# Shaping a helical minibinder to a HEPN domain

The target, a HEPN domain-containing protein: MRKDKRSEAKSWFTQAHAEFNDALDLEKRCRFYLSLFLYQQAAEKALKAFLFSRGEEELFTHSVKELIDIALSYDKAFEGIKSAKDLDRYYIPTRYPNGLAGNVPSEFFDKPEECEAAQALAKSVIELVERKIR

The starting binder, of 82 residues: MERTNEEAIAEIRFLLRVLRELIASGLLDEEDQRYVQWYIFALRDALADLEADPGADLSPYNSIINSARDAAEEYQRLVARR

Structure prediction before any mutation:
Amino acid sequence: MRKDKRSEAKSWFTQAHAEFNDALDLEKRCRFYLSLFLYQQAAEKALKAFLFSRGEEELFTHSVKELIDIALSYDKAFEGIKSAKDLDRYYIPTRYPNGLAGNVPSEFFDKPEECEAAQALAKSVIELVERKIR
Amino acid sequence: MERTNEEAIAEIRFLLRVLRELIASGLLDEEDQRYVQWYIFALRDALADLEADPGADLSPYNSIINSARDAAEEYQRLVARR
Repeated sequence: MRKDKRSEAKSWFTQAHAEFNDALDLEKRCRFYLSLFLYQQAAEKALKAFLFSRGEEELFTHSVKELIDIALSYDKAFEGIKSAKDLDRYYIPTRYPNGLAGNVPSEFFDKPEECEAAQALAKSVIELVERKIR
Repeated sequence: MERTNEEAIAEIRFLLRVLRELIASGLLDEEDQRYVQWYIFALRDALADLEADPGADLSPYNSIINSARDAAEEYQRLVARR
């Protein structure tokens, strides 16, 4: 009987893909912070999908950088997407002093160029993982 | 079951309450507090969008709500073990 690690990995990847598509839609609506949030989430979940497919059982980190570092121990192809660690920038905005006032993160993320960059990074992660977990 | 605008707003408000209680518990370490706060920001932004446009297509907000629900459940389990 097959362990369902492949099934678990596919479930995580399906969720990652859904989040990526929602991020694209929110970007078109100029909801840039929510889009950036989902691009990071999509990359995180895609990387977790890969790692679960390789036998990892529990992954406590939410950092794209840390997940890429672990993925590199399994497959050197992940060298090509190391720049996706930059998505962690959107995980970190809560460290900004006094950034909690009012409509806090959306006030800091109103540039479409950041979204375009984040889209490309998340897409590269998702496409690589898709090839690796067939 | 499809989620209506009113149901989405109600769920976001519920999740915000849960996540704020998790932070207030004092049982999350600094990294977990930052991660939970990040969800709180996303949910607040989504809530404002949905309240401003009750006829908006909800489809792109479902991932935010679903991810936040999963996170809330994960951290509730973590806190319960302490």

The site on the target centred on a hydrophobic patch formed by Tyr33, Leu34, Phe37 and Leu38. Tyr90, Tyr91 and His62 lay to one side, and the charged Asp22, Arg29 and Arg31 to the other. The binder covered this surface with its helices 2 and 3.

All structures and binding outcomes here were computed, and none was measured in an experiment. Each design was compared with the parent sequence, meaning the best design up to that point.

## Helix 2 and the hydrophobic patch

With E31Q/A42V, the binder was predicted to bind the target more readily. In helix 2, Ala42 had rested on the target's Phe37, and valine reached Tyr33 as well. Binder residue 31 stayed peripheral, grazing the target's Glu66 instead of Tyr91. Fuller packing against the aromatic rings was a plausible cause, although neither mutation was tested alone. This design became the parent sequence.

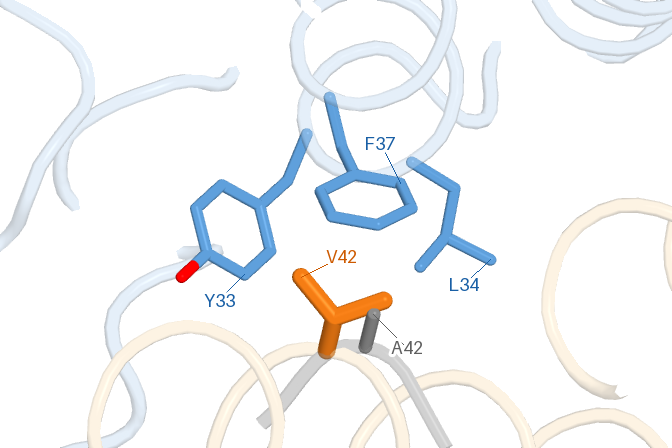
A42V beside the target's Tyr33, Leu34 and Phe37, with the old side chain gray, the new one orange and target residues blue. The close-ups each come from a single predicted structure, whose polar contacts are dashed; only those that persist from model to model count as bonds in the text.

Predicted binding with Q33L/V42N/I64V worsened greatly. Binder residue 33 made no steady contact in either form. Asn42 placed a polar amide against the target's Tyr33, Leu34 and Phe37, while Val64 in helix 3 kept isoleucine's partners with one carbon fewer. Burying an amide and thinning the packing could each have been costly, and the mutations were discarded.

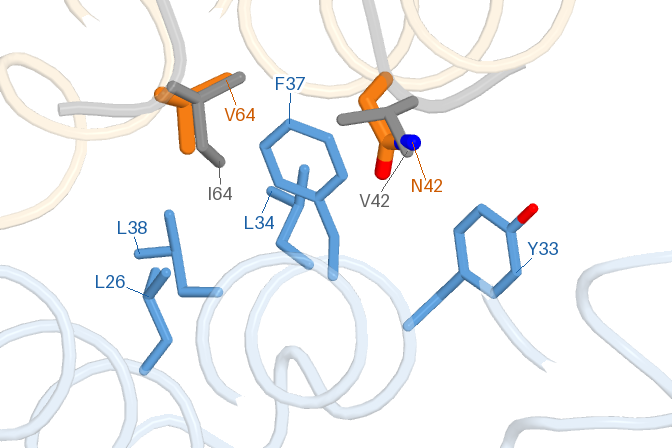
I64V and V42N near the target's Tyr33, Leu34, Phe37 and Leu38.

Under W38F/D49E/E74Q, the target was expected to be held far more weakly. The binder's Trp38 had packed among the target's Phe37, Gln40, Tyr90 and Tyr91, donating a hydrogen bond to the Tyr90 backbone. Phenylalanine kept the aromatic neighbours but lost Gln40 and that bond. The binder's Glu49 retained a salt bridge to the target's Arg31 without aspartate's packing, and Gln74 bonded to the target's Leu59 backbone instead of His62. No single loss could be blamed, and the parent stood.

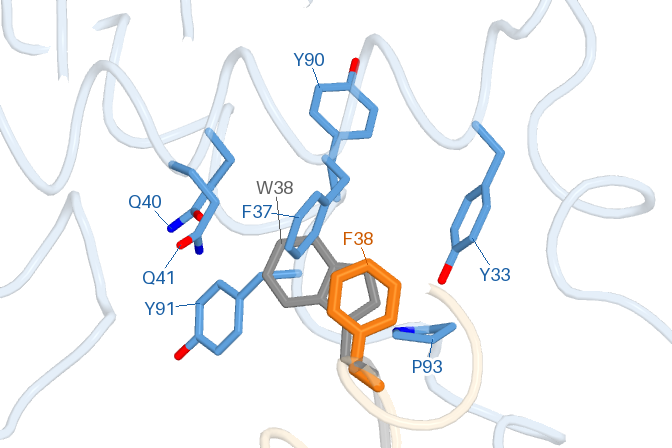
W38F among the target's Phe37, Gln40, Tyr90 and Tyr91.

Swapping in F41W/P60H/S67R gave a much weaker predicted binder, whose position on the target could not be modelled reliably. In the parent, Phe41 had lain on the target's Tyr33, Leu100 and Pro105, Pro60 had nestled against Asp22, Asp25, Leu26 and Arg29, and Ser67 had bonded to Gln41. Every replacement was larger, so crowding was possible, but no dependable structure showed it. The design was dropped.

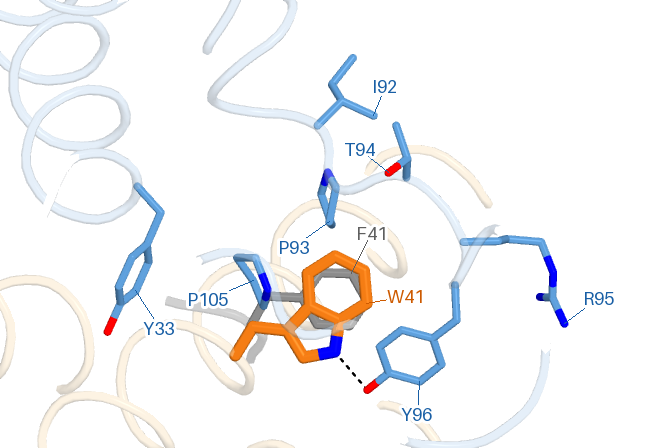
F41W with the target's Tyr33, Pro93 and Pro105.

Y35W/V42A/S67N left predicted affinity about as it was, although the binder shifted on the target. Its Tyr35 had bonded to the target's Gln41, Glu44 and His62, whereas tryptophan packed on Phe37, Tyr91, Ile92 and Pro93. The binder's Ala42 bonded to the target's Tyr33 through its backbone, and Asn67 traded the Gln41 bond for packing on Phe37. Gains and losses may have cancelled in the new pose. The parent was kept.

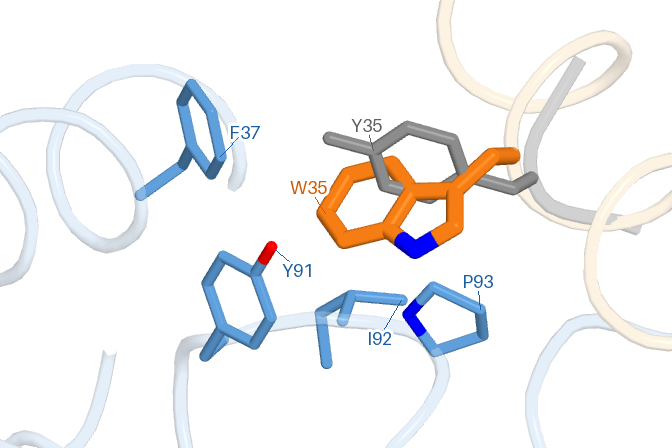
Y35W near the target's Phe37, Tyr91, Ile92 and Pro93, with the old binder laid onto the new pose.

When R34Y/I64F was tried, modelled binding dropped sharply. Tyrosine at binder position 34 removed a positive charge from beside the target's Arg95 and packed on Pro93. However, the binder's Phe64 lost isoleucine's contact with the target's Leu34, and Tyr35 lost its hydrogen bonds. A rigid ring may have fitted the patch poorly. Both smaller and larger residues at position 64 had now accompanied large losses, and isoleucine stayed.

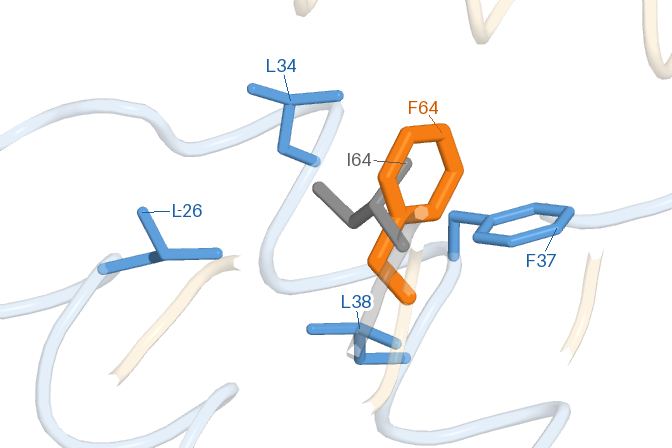
I64F against the target's Leu34, Phe37 and Leu38.

## The flanks of the patch

With F41S/S59H/E74W, the binder was predicted to bind much as before. Its Ser41 replaced phenylalanine's hydrophobic contacts with a hydrogen bond to the target's Tyr33. In helix 3, His59 bonded to the target's Asp22, which serine had only brushed, and Trp74 exchanged the His62 bond for packing on Phe60. The ring at binder position 41 thus seemed dispensable, at least in this company. The parent was unchanged.

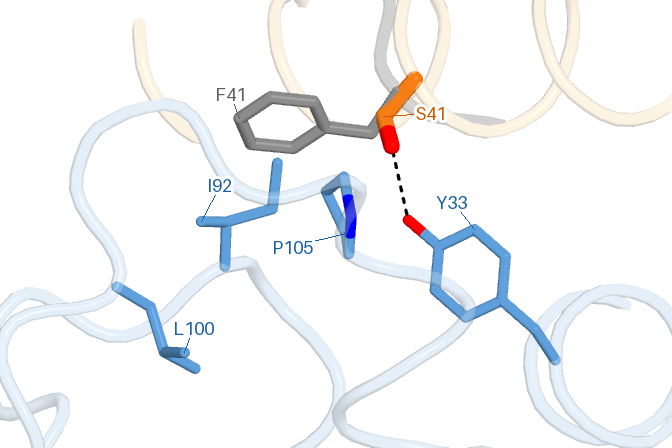
F41S beside the target's Tyr33, Leu100 and Pro105.

Computed binding with R44M/E74M worsened. Binder residue 44 had no steady partner before or after. Met74 lay against the target's Phe60 and His62 but could not reproduce glutamate's hydrogen bond to the histidine. That loss may have mattered, though tryptophan had given up the same bond without a net penalty, perhaps offset by its broad ring. Neither mutation was retained.

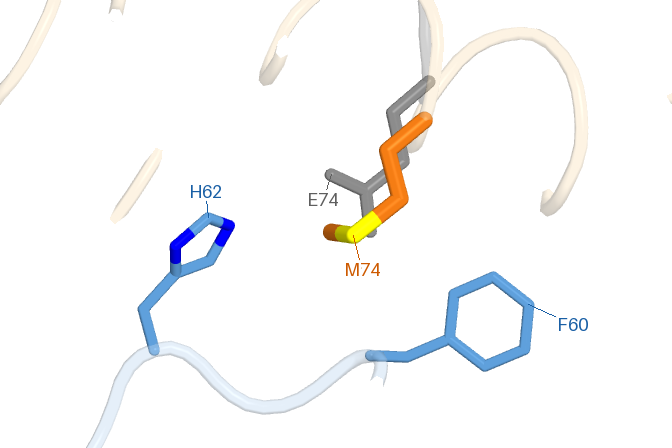
E74M next to the target's Phe60 and His62.

Under Q37H/Y39S, the target was expected to be held about as tightly. The binder's His37 touched the target's Thr94, as glutamine had. Ser39 gave up tyrosine's packing on the target's Phe37 and its bond to Gln41, while the binder's Ser67 gained a bond to Glu19. The contacts did not readily explain why removing a ring cost so little. The parent was carried forward.

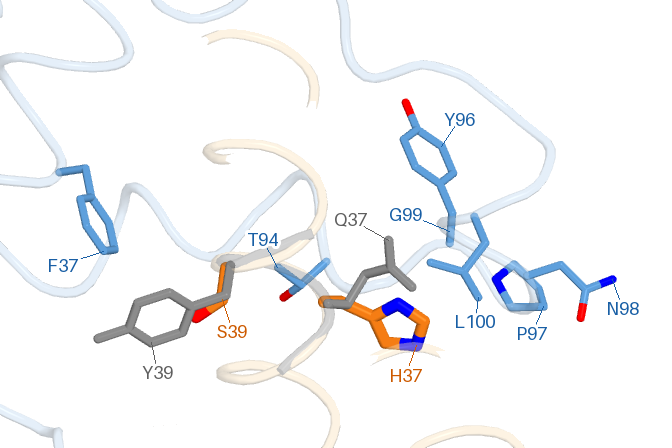
Q37H and Y39S with the target's Phe37, Thr94 and Leu100.

## The helix 2 face, from Tyr91 to Arg31 of the target

Swapping in Y35L/R44L/E74L produced a far weaker predicted binder. Its Leu35 kept only the target's Tyr91, losing tyrosine's bonds to Gln41, Glu44 and His62. Leu74 also let go of the target's His62, and position 44 still made no steady contact. This partly polar region probably suited aliphatic side chains poorly, and the design was set aside.

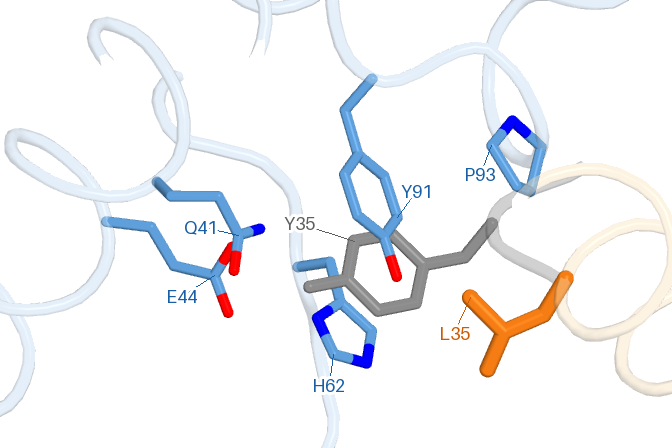
Y35L near the target's Gln41, Glu44, His62 and Tyr91.

Y35W/F41D/D45Y improved predicted affinity. This time the binder's Trp35 spread across the target's Gln40, His62, Ser63, Asp88 and Tyr91, replacing tyrosine's hydrogen bonds with broad packing. Asp41 gave up phenylalanine's packing and made only glancing contact. At binder position 45, aspartate had formed a salt bridge with the target's Arg31. Tyrosine instead packed on Arg31, Tyr33, Leu34 and Ser106, and bonded to Arg31 and Asp110.

The larger rings probably covered the surface more fully, but Y35W had earlier appeared in a neutral design, so the credit belonged to the combination. It became the parent sequence.

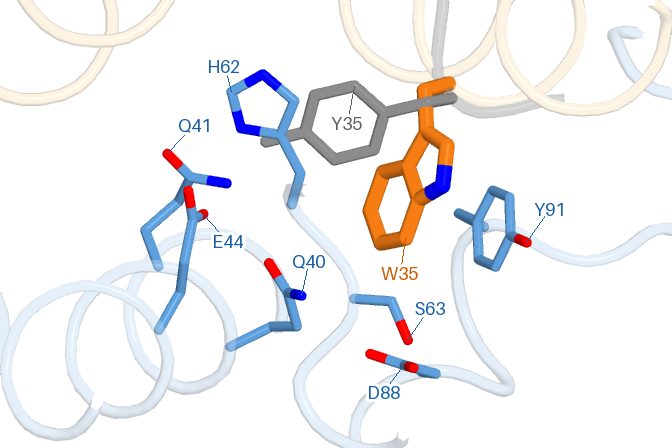
Y35W among the target's Gln40, His62, Ser63, Asp88 and Tyr91.

When R34D/W38Y was tried, modelled binding held steady. The binder's Asp34 left the target's Pro93, kept Tyr91 and formed a salt bridge with Arg95. Tyr38 remained among the target's Tyr33, Phe37, Tyr90 and Tyr91, but lost the Gln40 contact and the bond to Tyr33 that tryptophan made in this parent. The new charge pair brought no net gain, and neither mutation was adopted.

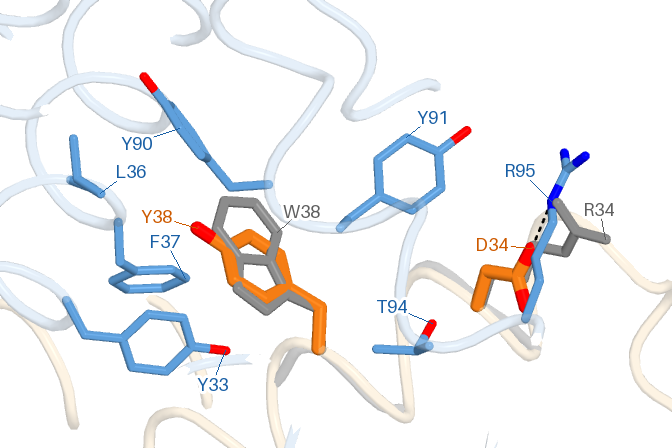
W38Y and R34D with the target's Tyr33, Phe37, Tyr90, Tyr91 and Arg95.

With R34K/D49N/E74P, the binder was predicted to bind less readily. Its Lys34 preserved arginine's contacts. Asn49 reduced the salt bridge with the target's Arg31 to a neutral hydrogen bond, and Pro74 lost His62 and scarcely reached Phe60. Proline also lacks the backbone NH that a helix needs. The last two mutations were therefore the likelier causes, and the parent remained.

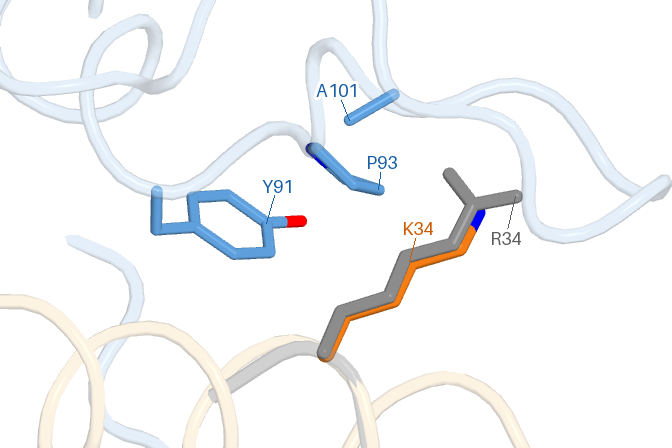
R34K beside the target's Tyr91 and Pro93.

## The aromatic cluster and the polar rim

Predicted binding with W38Y/S63T held. The binder's Tyr38 again settled among the target's aromatic rings, without tryptophan's bond to Tyr33. In helix 3, Thr63 kept serine's hydrogen bond to the target's Asp22 and its contact with Leu38, as suited another small hydroxyl side chain. The design offered no advantage and was not kept.

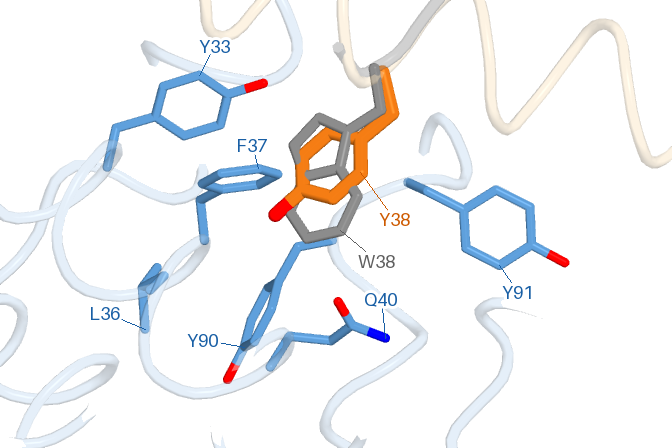
W38Y among the target's Tyr33, Phe37, Tyr90 and Tyr91.

Under Q31E/W38Y, the target was expected to be held about equally tightly. The binder's Gln31 had bonded to the target's Glu66. Glutamate lay near that like charge but found a hydrogen bond and packing at Tyr91, while Tyr38 behaved as before. Its recurrence in neutral designs suggested that tyrosine could stand in for tryptophan. The parent was retained.

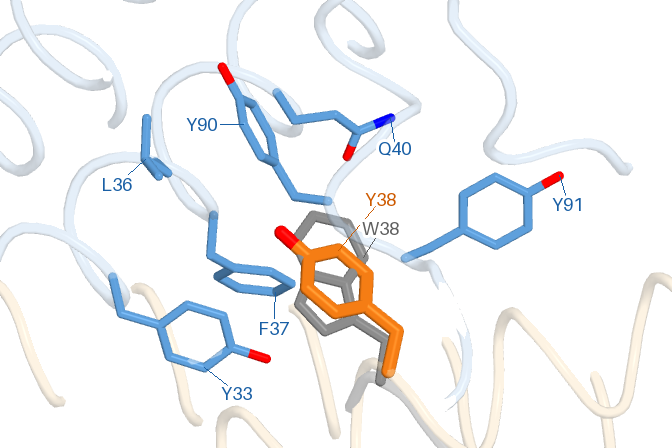
W38Y with the target's Phe37, Gln40, Tyr90 and Tyr91.

Swapping in V18E/Q33R/R34D left predicted binding like that of the parent, which stayed in place. Binder positions 18, in helix 1, and 33 had no steady contact in either form. Asp34 touched the target's Tyr91, this time without the Arg95 salt bridge. The binder's Tyr45 traded its bonds to the target's Arg31 and Asp110 for one to Ser106, suggesting that its polar partners could vary.

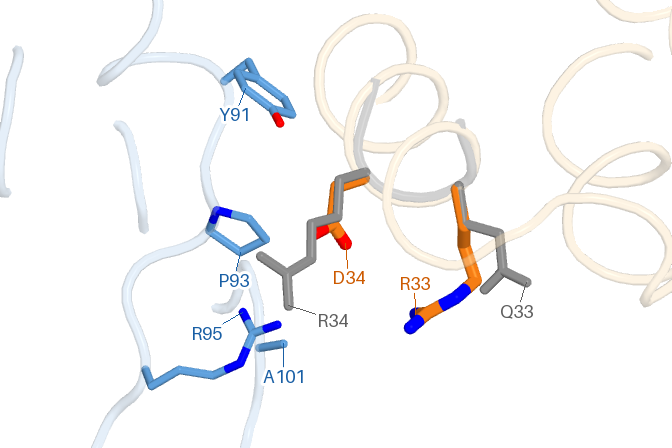
R34D and Q33R near the target's Tyr91, Pro93 and Arg95.

Q33R/S63T/S67N left predicted affinity essentially unchanged. The binder's Arg33 again found no partner, and Thr63 maintained the bond to the target's Asp22. Ser67 had bonded to the target's Glu19 and Lys45 and touched Phe37, whereas asparagine bonded to Glu19 and Gln41. This polar edge apparently accepted several hydrogen-bond arrangements. The parent was kept.

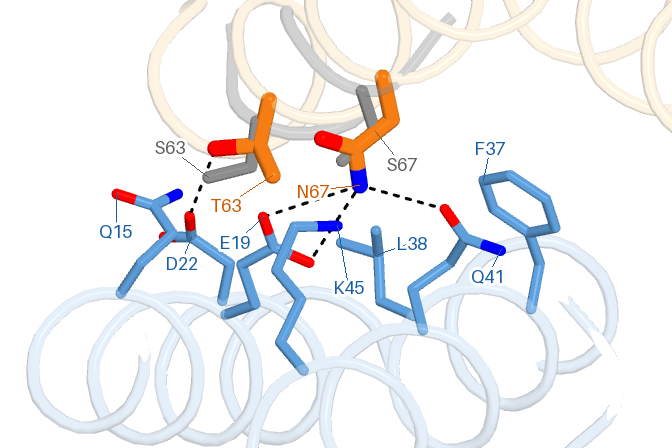
S67N and S63T facing the target's Glu19, Asp22, Gln41 and Lys45.

When Q37I/Y75T was tried, modelled binding stayed level. The binder's Ile37 packed on the target's Ile92, where glutamine had touched Gly102, and Thr75 gave up tyrosine's contact with the target's His62. Either both positions contributed little or their effects cancelled. Neither mutation was carried forward.

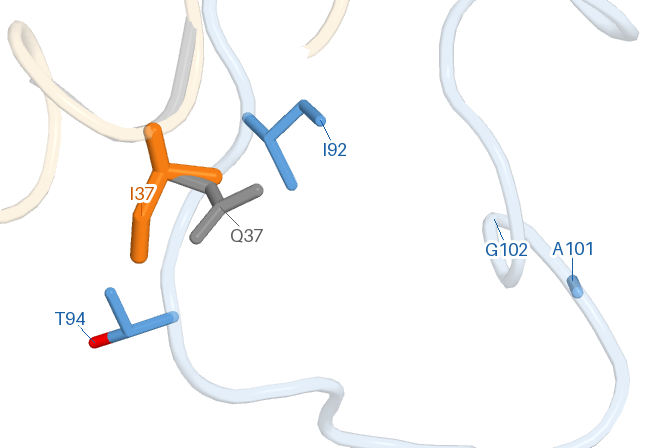
Q37I near the target's Ile92 and Gly102.

With V42K/E74V, the binder was predicted to bind far less readily. Its Lys42 bonded to the target's Tyr33 but brought a charge into the patch at Leu34 and Phe37. Val74 kept the target's Phe60 and lost His62, while the binder's Trp35 lost contact with Gln40 and Asp88. As with asparagine, a polar group at position 42 may have been costly to bury. The design was discarded.

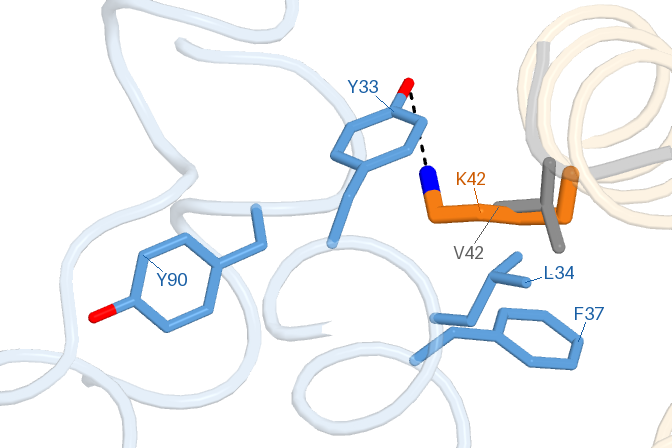
V42K against the target's Tyr33, Leu34 and Phe37.

## What the target wants from a binder

The best design carried E31Q/Y35W/F41D/A42V/D45Y. It had a confidently modelled interface and was predicted to bind far better than the starting binder.

Its sequence: MERTNEEAIAEIRFLLRVLRELIASGLLDEQDQRWVQWYIDVLRYALADLEADPGADLSPYNSIINSARDAAEEYQRLVARR

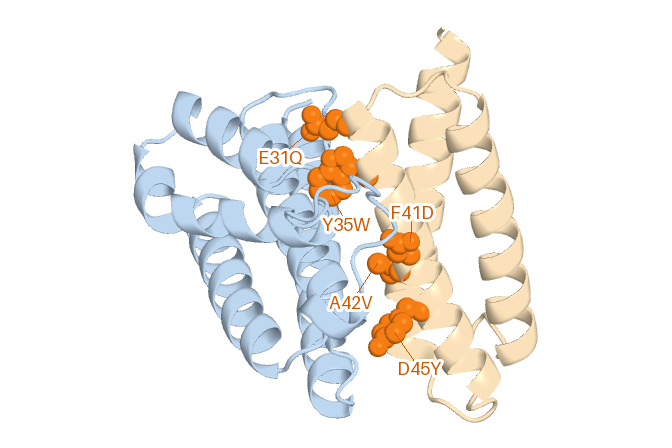
The final complex, with the target pale blue, the binder pale orange and side chains that differ from the start as orange spheres.

Because mutations always came in groups, preferences at single positions remained inferences. The predictions favored a row of aromatic side chains along binder helix 2: tryptophan at 35, tryptophan or tyrosine at 38, and tyrosine at 45. Over the target's hydrophobic patch, they favored a small nonpolar residue at binder position 42, with valine in the best design, and isoleucine at 64.

Around this core, they favored keeping the binder's Asp49 opposite the target's Arg31, and Glu74 beside His62, where only tryptophan appeared without a net loss. Serine or threonine suited binder position 63, and serine or asparagine suited 67. Binder positions 31, 33, 37, 39 and 75 tolerated the substitutions seen in neutral designs, 34 accepted aspartate, and 41 needed no ring.

The binder changes to avoid, on these predictions, were polar or charged residues at 42, resizing Ile64, leucine at 35, phenylalanine at 38, aliphatic residues or proline at 74, and enlarging positions 41, 60 and 67 together.